# Mutating a minibinder against CheW

A glutamate sits at the end of a β-strand in the target, the chemotaxis protein CheW from Burkholderiales. Around it lie hydrophobic side chains and an arginine-bearing loop, all facing a 78-residue minibinder. Every structure and binding outcome here is a computed prediction, with no measured affinity behind it.

Target sequence: MQASPQARVVAAAVAPAEAPPTAQYLRFALGREHFALPIESVREILELAELTPVPLMPAFLRGVMNLRGVVVPVIDLASRFDLGNTVATRRSCVVVVELPGSETGTRVLGMLVDSVSEVVDLAADRIEPTPALGTCIAPGFIRGMARLPGRLVMVLDLARVLDAEDLDRLVSQHAAH

Starting binder: QSRRRRGRYGLRIVLEKKGPSHPASYNGPIPVFYRTDADGNEVQMTPDEARAFVRENYPDRREELVALVDLMESLLNR

Here is the predicted structure of the unmutated complex.
């Protein structure tokens, strides 16, 4: 009474999983906090020039700039995140990003940041889930956290940070007082 | 300071998608450096030209903007 199946001598040769694809991220600073965004969303990086103020707008709308005849709003990210307002320095930059638009094309906005520090390659599995509490900015703005040497970096969800309906709502609420 | 009222001479760093002239081993964006001349035309610069432009036109921010050019140029070394 022996129905011995042949021992399977062939273990499936499981190669190590292929390295997860990496993407490039632009790391930047707001105060002492560090953030990252996908470099594929970045159109250009400009030195900070004097911005044209827009009267009666919320503090996060720092001003506008003219990019080759097109008026581009510049968002103070620190103000958007309730981290205070950016104090412009010699390191300050405007990071111009491009997002899907609602009608005829993409939306182009500038983000005022305190400095741009590096470009890093991150595999998707190195971006850890956002904690429910304990982040310095609203967790809804964060896609995840990346641990770099000596620093924890918040990877932004730009679509949420620069959501057109949310920004329009804040502008409307400011106009009402 | 007051020189900023001149027609947008600023350093501009555009991050373009990889072009056919770039090595297949590099998958990231290609930095292209521009300045705007007095007539409003864009003038493409090499990284060396961009650093020279910064040294001539941004005495107050020279080190910071040269570092930005260096950072963006470093993408080409990946």
């Amino acid at each position: 009474m022996q129905a011995s199946p042949q021992a399977r001598v062939v273990a499936a040769a499981v190669a190590p999983a292929e390295a997860p694809p990496t993407a490039q991220y632009l790391r930047f600073a707001l105060g002492r906090e560090h953030f990252a965004l996908p470099i594929e969303s970045v159109r250009e990086i400009l030195e900070l020039a004097e911005l044209t103020p827009v009267p009666l707008m919320p503090a996060f709308l720092r001003g506008v700039m003219n990019l080759r005849g097109v008026v581009v709003p510049v968002i103070d990210l620190a103000s958007r995140f309730d981290l205070g307002n950016t104090v412009a320095t010699r390191r300050s930059c405007v990071v111009v990003v491009e997002l899907p638009g609602s009608e005829t094309g993409t939306r182009v906005l500038g983000m005022l940041v305190d400095s741009v520090s590096e470009v890093v390659d991150l595999a998707a599995d190195r971006i850890e889930p956002t904690p429910a509490l304990g982040t310095c900015i609203a967790p809804g703005f964060i896609r995840g956290m990346a641990r770099l040497p000596g620093r924890l970096v918040m990877v932004l969800d730009l679509a949420r940070v620069l959501d057109a309906e949310d920004l329009d709502r804040l502008v409307s609420q400011h106009a009402a007082h | 300071q007051s020189r900023r009222r001149r027609g947008r001479y600023g350093l501009r760093i555009v991050l373009e998608k990889k072009g056919p002239s770039h090595p297949a081993s590099y998958n990231g964006p290609i930095p292209v450096f521009y300045r705007t001349d007095a007539d409003g035309n864009e003038v493409q610069m090499t990284p060396d030209e961009a650093r020279a432009f910064v040294r001539e036109n941004y005495p107050d921010r020279r080190e910071e903007l040269v570092a930005l050019v260096d950072l963006m140029e470093s993408l080409l070394n990946r």

The binder's first strand pairs with the target's, binder I13 and L15 making backbone hydrogen bonds to target I45 and R43. Its second helix lies alongside, and a loop presents binder R61 to the glutamate, target E47. Mutations always refer to the binder. Each variant is made from, and compared with, the best design so far, called the incumbent.

## E42D and L71I

With E42D and L71I, predicted binding rises. The shorter D42 gives up a salt bridge to target R68, while the branched I71 adds target V116 to its contacts with S117 and E118. Closer helix packing may outweigh the lost ion pair. Both mutations enter the incumbent.

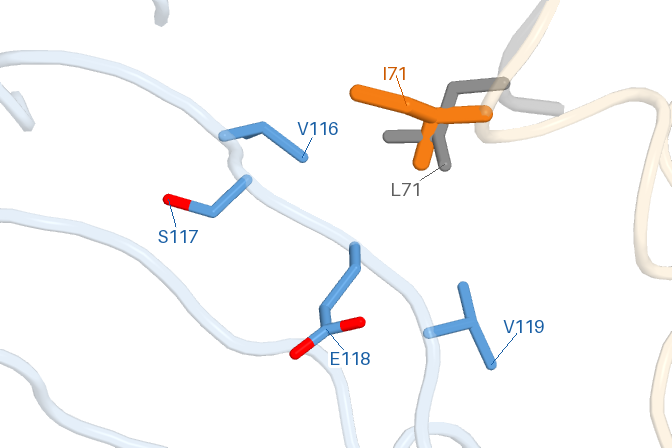
L71I beside target V116, S117, E118 and V119, with the old side chain gray, the new one orange and target residues blue. These views use one predicted model apiece and draw its polar contacts as dashes; the text counts only contacts that most of the models share.

## I13Q and E64R

I13Q and E64R sharply lower predicted affinity. The binder shifts pose, and neither new residue keeps hold of the target. Binder I13 paired with target I45, and binder E64 formed a salt bridge with target R90. An arginine facing target R90 and R91 plausibly turns attraction into repulsion.

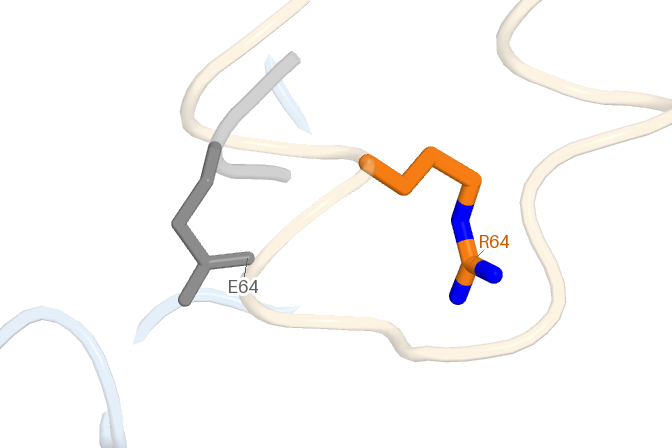
E64R, with the old binder laid onto the new pose and no target residue near enough to draw.

## L11V, L75W and R78D

After L11V, L75W and R78D, the binder shows a large predicted loss, and no reliable complex emerges. Tryptophan may be too bulky where binder L75 met target I39 and V119, and D78 replaces a salt-bridge partner of target D121 with a like charge. Binder L11 had only grazed the target.

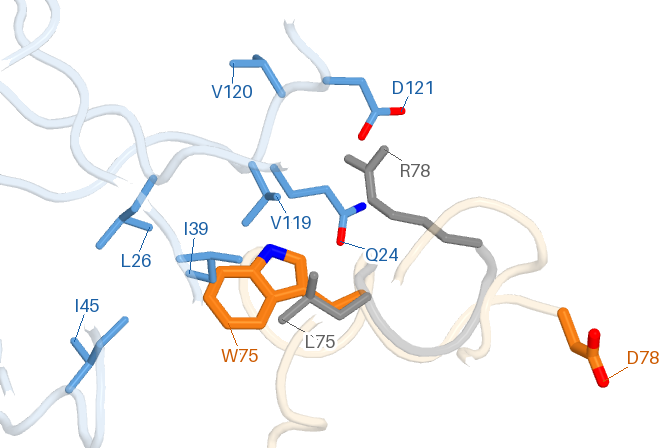
L75W and R78D with target residues including I39, V119 and D121.

## E64Y, L65D and I71L

Given E64Y, L65D and I71L, modelled binding drops steeply, leaving the pose uncertain. Tyrosine cannot replace binder E64's salt bridge to target R90, and D65 puts an acid where leucine rested against target E47. These seem likelier causes than restoring the original leucine at 71.

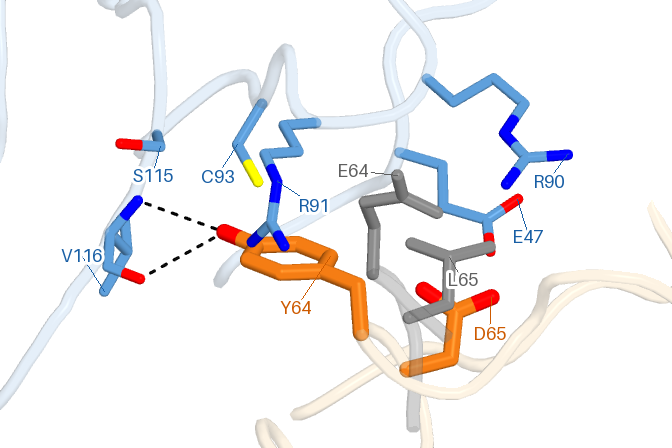
E64Y and L65D with target residues including E47, R90 and R91.

## R12A, R61Y and L75W

R12A, R61Y and L75W greatly reduce expected affinity. No dependable pose remains to inspect, but the mutations remove the arginines that paired with target E44 and E47 and again enlarge binder position 75. Their effects cannot be separated.

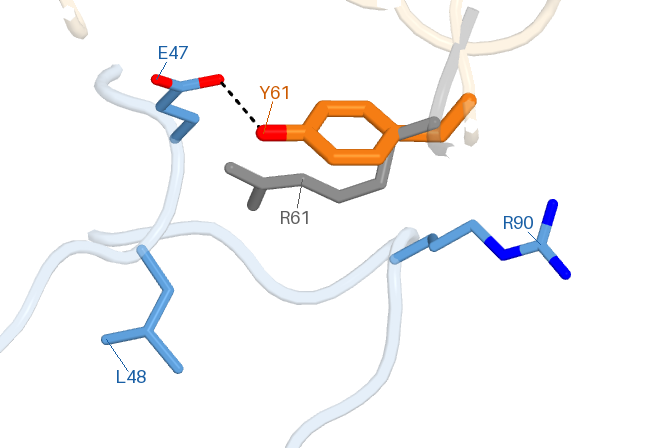
R61Y with target E47, L48 and R90.

## R61E and L65M

R61E and L65M bring a large predicted loss. Binder E61 finds a salt bridge with target R90, but the arginine's bonds to target E47 and the L48 backbone disappear, and binder E64 loses R90. M65 also lets go of E47. The new ion pair seems merely to displace an existing one.

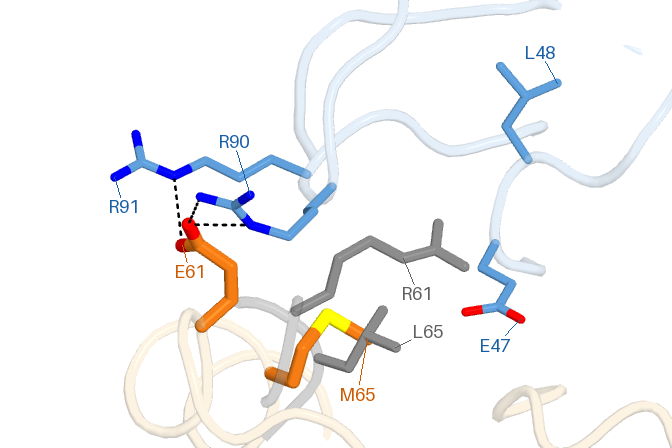
R61E and L65M with target E47, L48, R90 and R91.

## R61Y and L65N

With R61Y and L65N, computed binding drops. Binder Y61 makes no lasting contact, N65 only brushes target E47 and R90, and binder L68 comes away from target I45. Losing the positive charge and the leucine around E47 may loosen the neighboring helix.

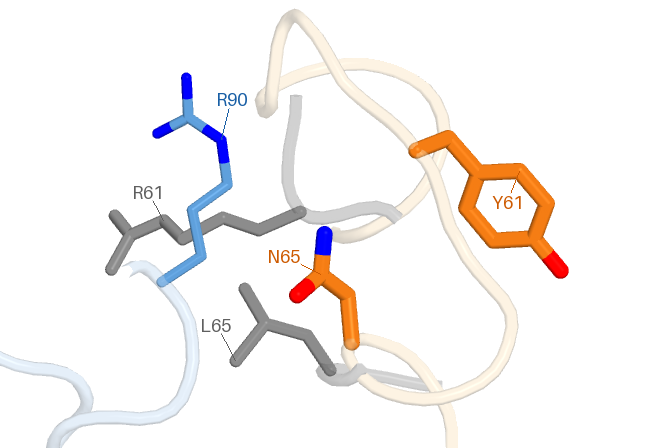
R61Y and L65N near target R90, with the old binder laid onto the new pose.

## L15F and E64Q

L15F and E64Q lower predicted affinity. Binder F15 keeps its backbone bond and touches more of the target strand, but neutral Q64 loses target R90 and R91. Binder L68 and I71 also part from target I45 and V116. A local gain in contact can accompany a poorer fit overall.

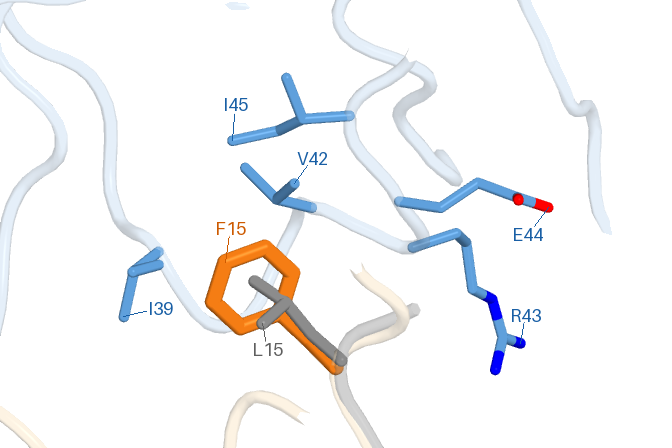
L15F with target I39, V42, R43, E44 and I45.

## P29F and D42Y

After P29F and D42Y, predicted affinity falls far below the incumbent's. Binder position 29 trades hydrophobic target I39 for charged E40, a less natural partner for phenylalanine, while Y42 settles against target R68. These modest changes do not fully explain so large a loss.

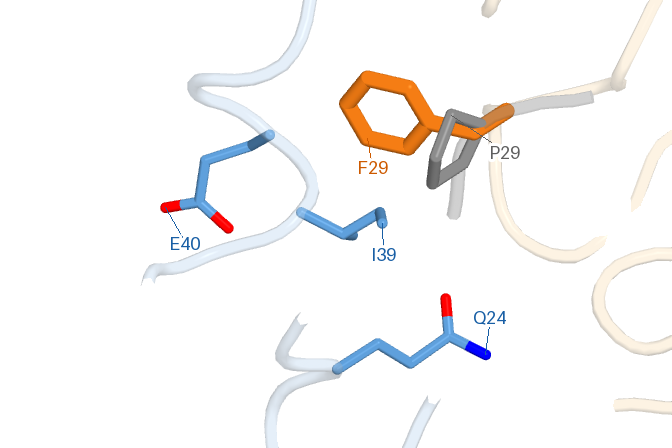
P29F with target Q24, I39 and E40.

## R3F and A67E

Given R3F and A67E, modelled binding rises. Binder E67 reaches target R91, forming a salt bridge that alanine could not, and the backbone of binder D60 gains a hydrogen bond to target R90. Position 3 stays off the target, so an extra acid facing the basic loop is the likelier explanation. Both mutations are carried forward.

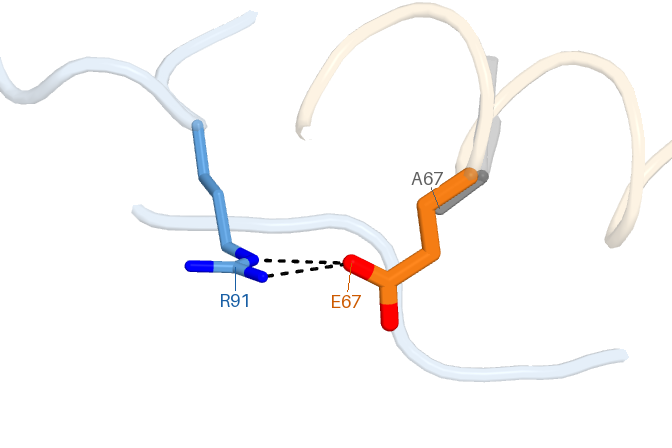
A67E with target R91.

## Y58F and L68F

Y58F and L68F cut expected affinity severely. Binder F58 lacks the hydroxyl that bonded to target E47. F68 still meets target I45 and V116, but binder I71 loses V116, which hints that the larger ring crowds the helix.

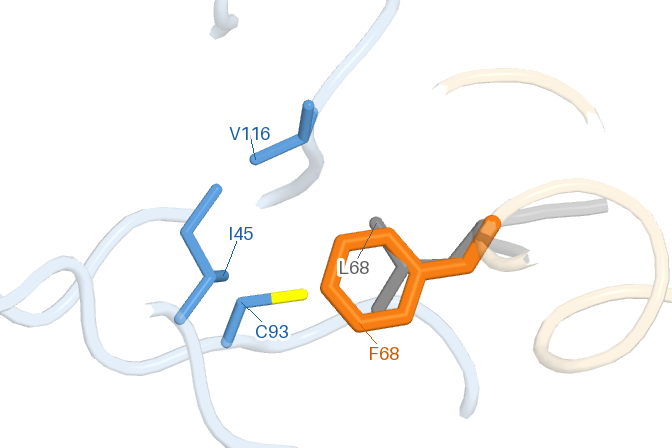
L68F with target I45, C93 and V116.

## Y9F and G10D

Y9F and G10D leave predicted affinity roughly at parity. Binder position 9 has no persistent contact before or after, and D10 brings a like charge near target E47 at no evident net cost. The incumbent stays.

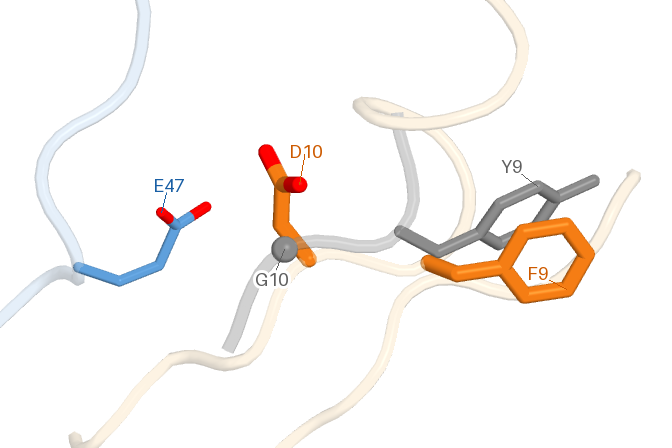
G10D and Y9F with target E47.

## I13Y, R61E and E64Q

With I13Y, R61E and E64Q, computed binding drops drastically, and the binder cannot be placed reliably. The mutations reverse the charge facing target E47, neutralize a partner of target R90 and enlarge a residue in the paired strand. Any of these could contribute.

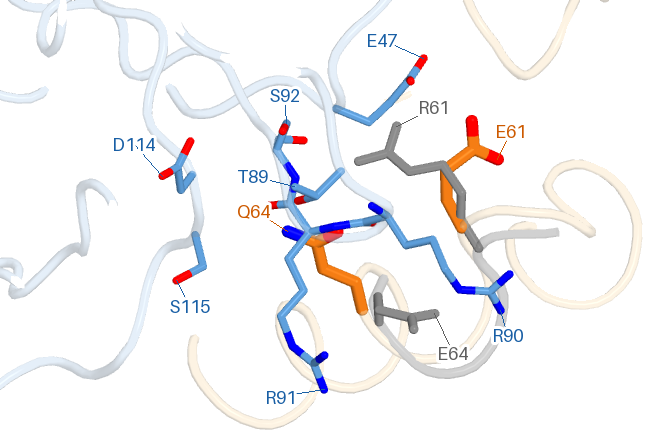
R61E and E64Q laid onto the earlier pose, with target residues including E47, R90 and R91.

## D60A and R61Q

D60A and R61Q lower predicted affinity. Binder A60 loses the backbone bond to target R90. Q61 still leans on R90, but lacks the salt bridge to target E47 and the hydrogen bonds to the backbone of target L48, R90 and S92. Glutamine appears to lack the necessary charge and reach.

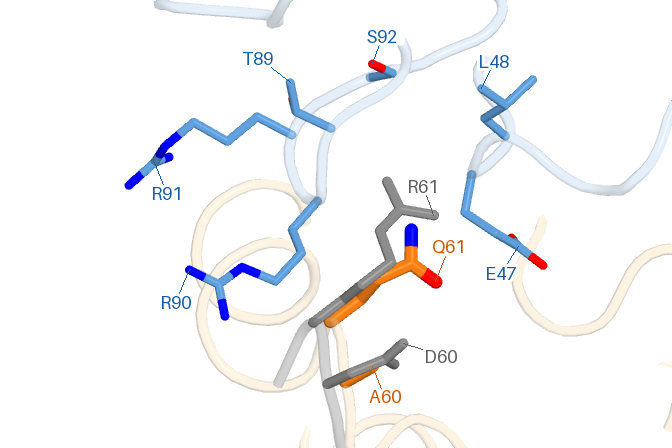
R61Q and D60A with target residues including E47, L48, R90 and S92.

## L11Y, I13Q and Y26F

After L11Y, I13Q and Y26F, the predicted loss is large and the pose unresolved. F26 cannot make tyrosine's hydrogen bond to target Q24. Binder I13 bonded to the target through its backbone, so its side chain, like that of L11, may matter by holding the strand in shape.

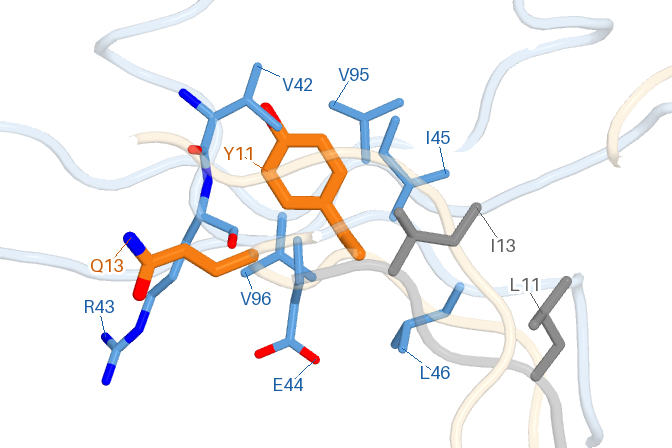
L11Y and I13Q laid onto the earlier pose, with target residues including E44, I45 and L46.

## G10D, P29I and Y58N

Given G10D, P29I and Y58N, modelled binding rises. Binder I29 keeps target I39 and adds E40, while binder K17 and M72 gain contact with target E40 and L26. The backbones of binder D10 and L11 now bond to target E47, perhaps compensating for N58, which hardly reaches it.

Credit is shared, and all three mutations join the incumbent. Since binder Y58's hydrogen bond is dispensable here, L68F becomes the stronger suspect in the earlier Y58F and L68F variant.

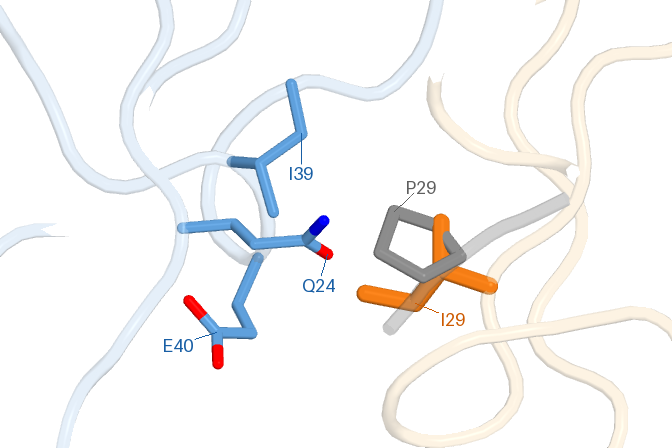
P29I with target Q24, I39 and E40.

## F3Y and L65I

F3Y and L65I reduce expected affinity. Binder Y3 reaches target L48, A49 and E50 and bonds to target R62, but the binder's N-terminal loop rearranges and its Y9 loses target L46, E47 and A49. Binder I65 also retains little of leucine's contact with E47. The new contacts apparently fail to repay these losses.

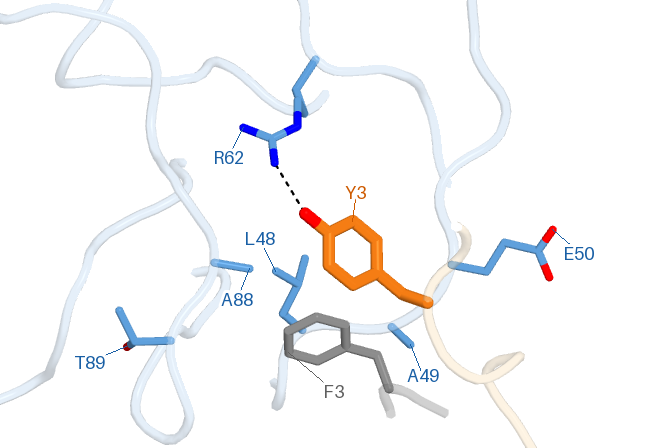
F3Y with target residues including L48, A49, E50 and R62.

## R6S, R12Y and D60E

R6S, R12Y and D60E leave predicted affinity about even with the incumbent's. Salt bridges to target E50 and E44 vanish, but S6 bonds to the backbone of target R68, and Y12 keeps target L46 without placing a like charge near R68. E60 preserves the backbone bond to target R90, which also gains a salt bridge from binder E64. The changes seem to cancel, and none is kept.

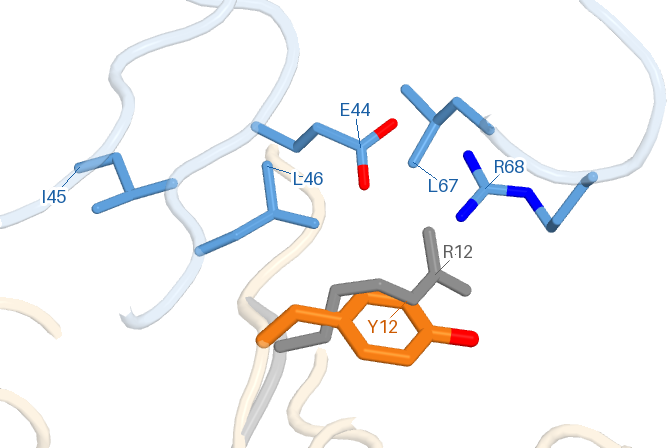
R12Y with target E44, I45, L46, L67 and R68.

## The resulting design

The best design carries R3F, G10D, P29I, E42D, Y58N, A67E and L71I. Its interface is modelled with confidence, and its predicted binding far exceeds that of the starting binder.

Final binder: QSFRRRGRYDLRIVLEKKGPSHPASYNGIIPVFYRTDADGNDVQMTPDEARAFVRENNPDRREELVELVDIMESLLNR

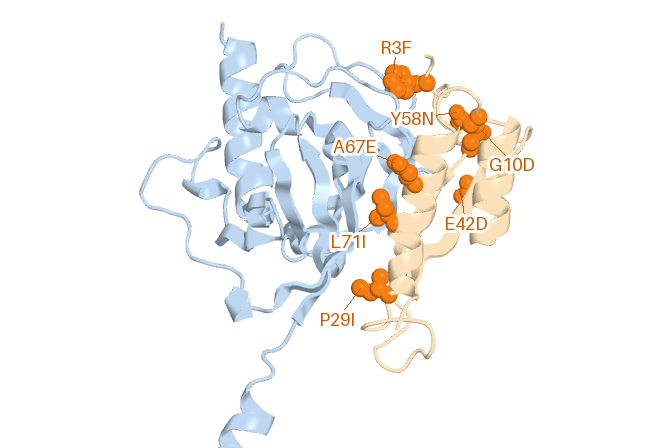
The whole final complex, with the target pale blue, the binder pale orange and side chains that differ from the start as orange spheres.

## What CheW wants from a binder

The predictions favor a strand that pairs with target R43 and I45 and continues to E47. They favor keeping binder I13 and L15 there, whereas position 12 can accept tyrosine, at least in combination.

They also favor matched charges: arginine at binder 61 for target E47, supported by leucine at 65, and glutamates at binder 64 and 67 for target R90 and R91. Every variant that changes 61, 64 or 65 is predicted to bind less well, although none changes one alone. The salt bridges to target E44, E50 and R68 appear more negotiable.

For the hydrophobic surface of target L26, I39, I45, V116 and V119, the models prefer the medium-sized, nonaromatic side chains of binder I29, L68, I71, M72 and L75. They argue against bulky rings at 29, 68 and 75, and against neutralizing or reversing the charges that face target E47 and R90.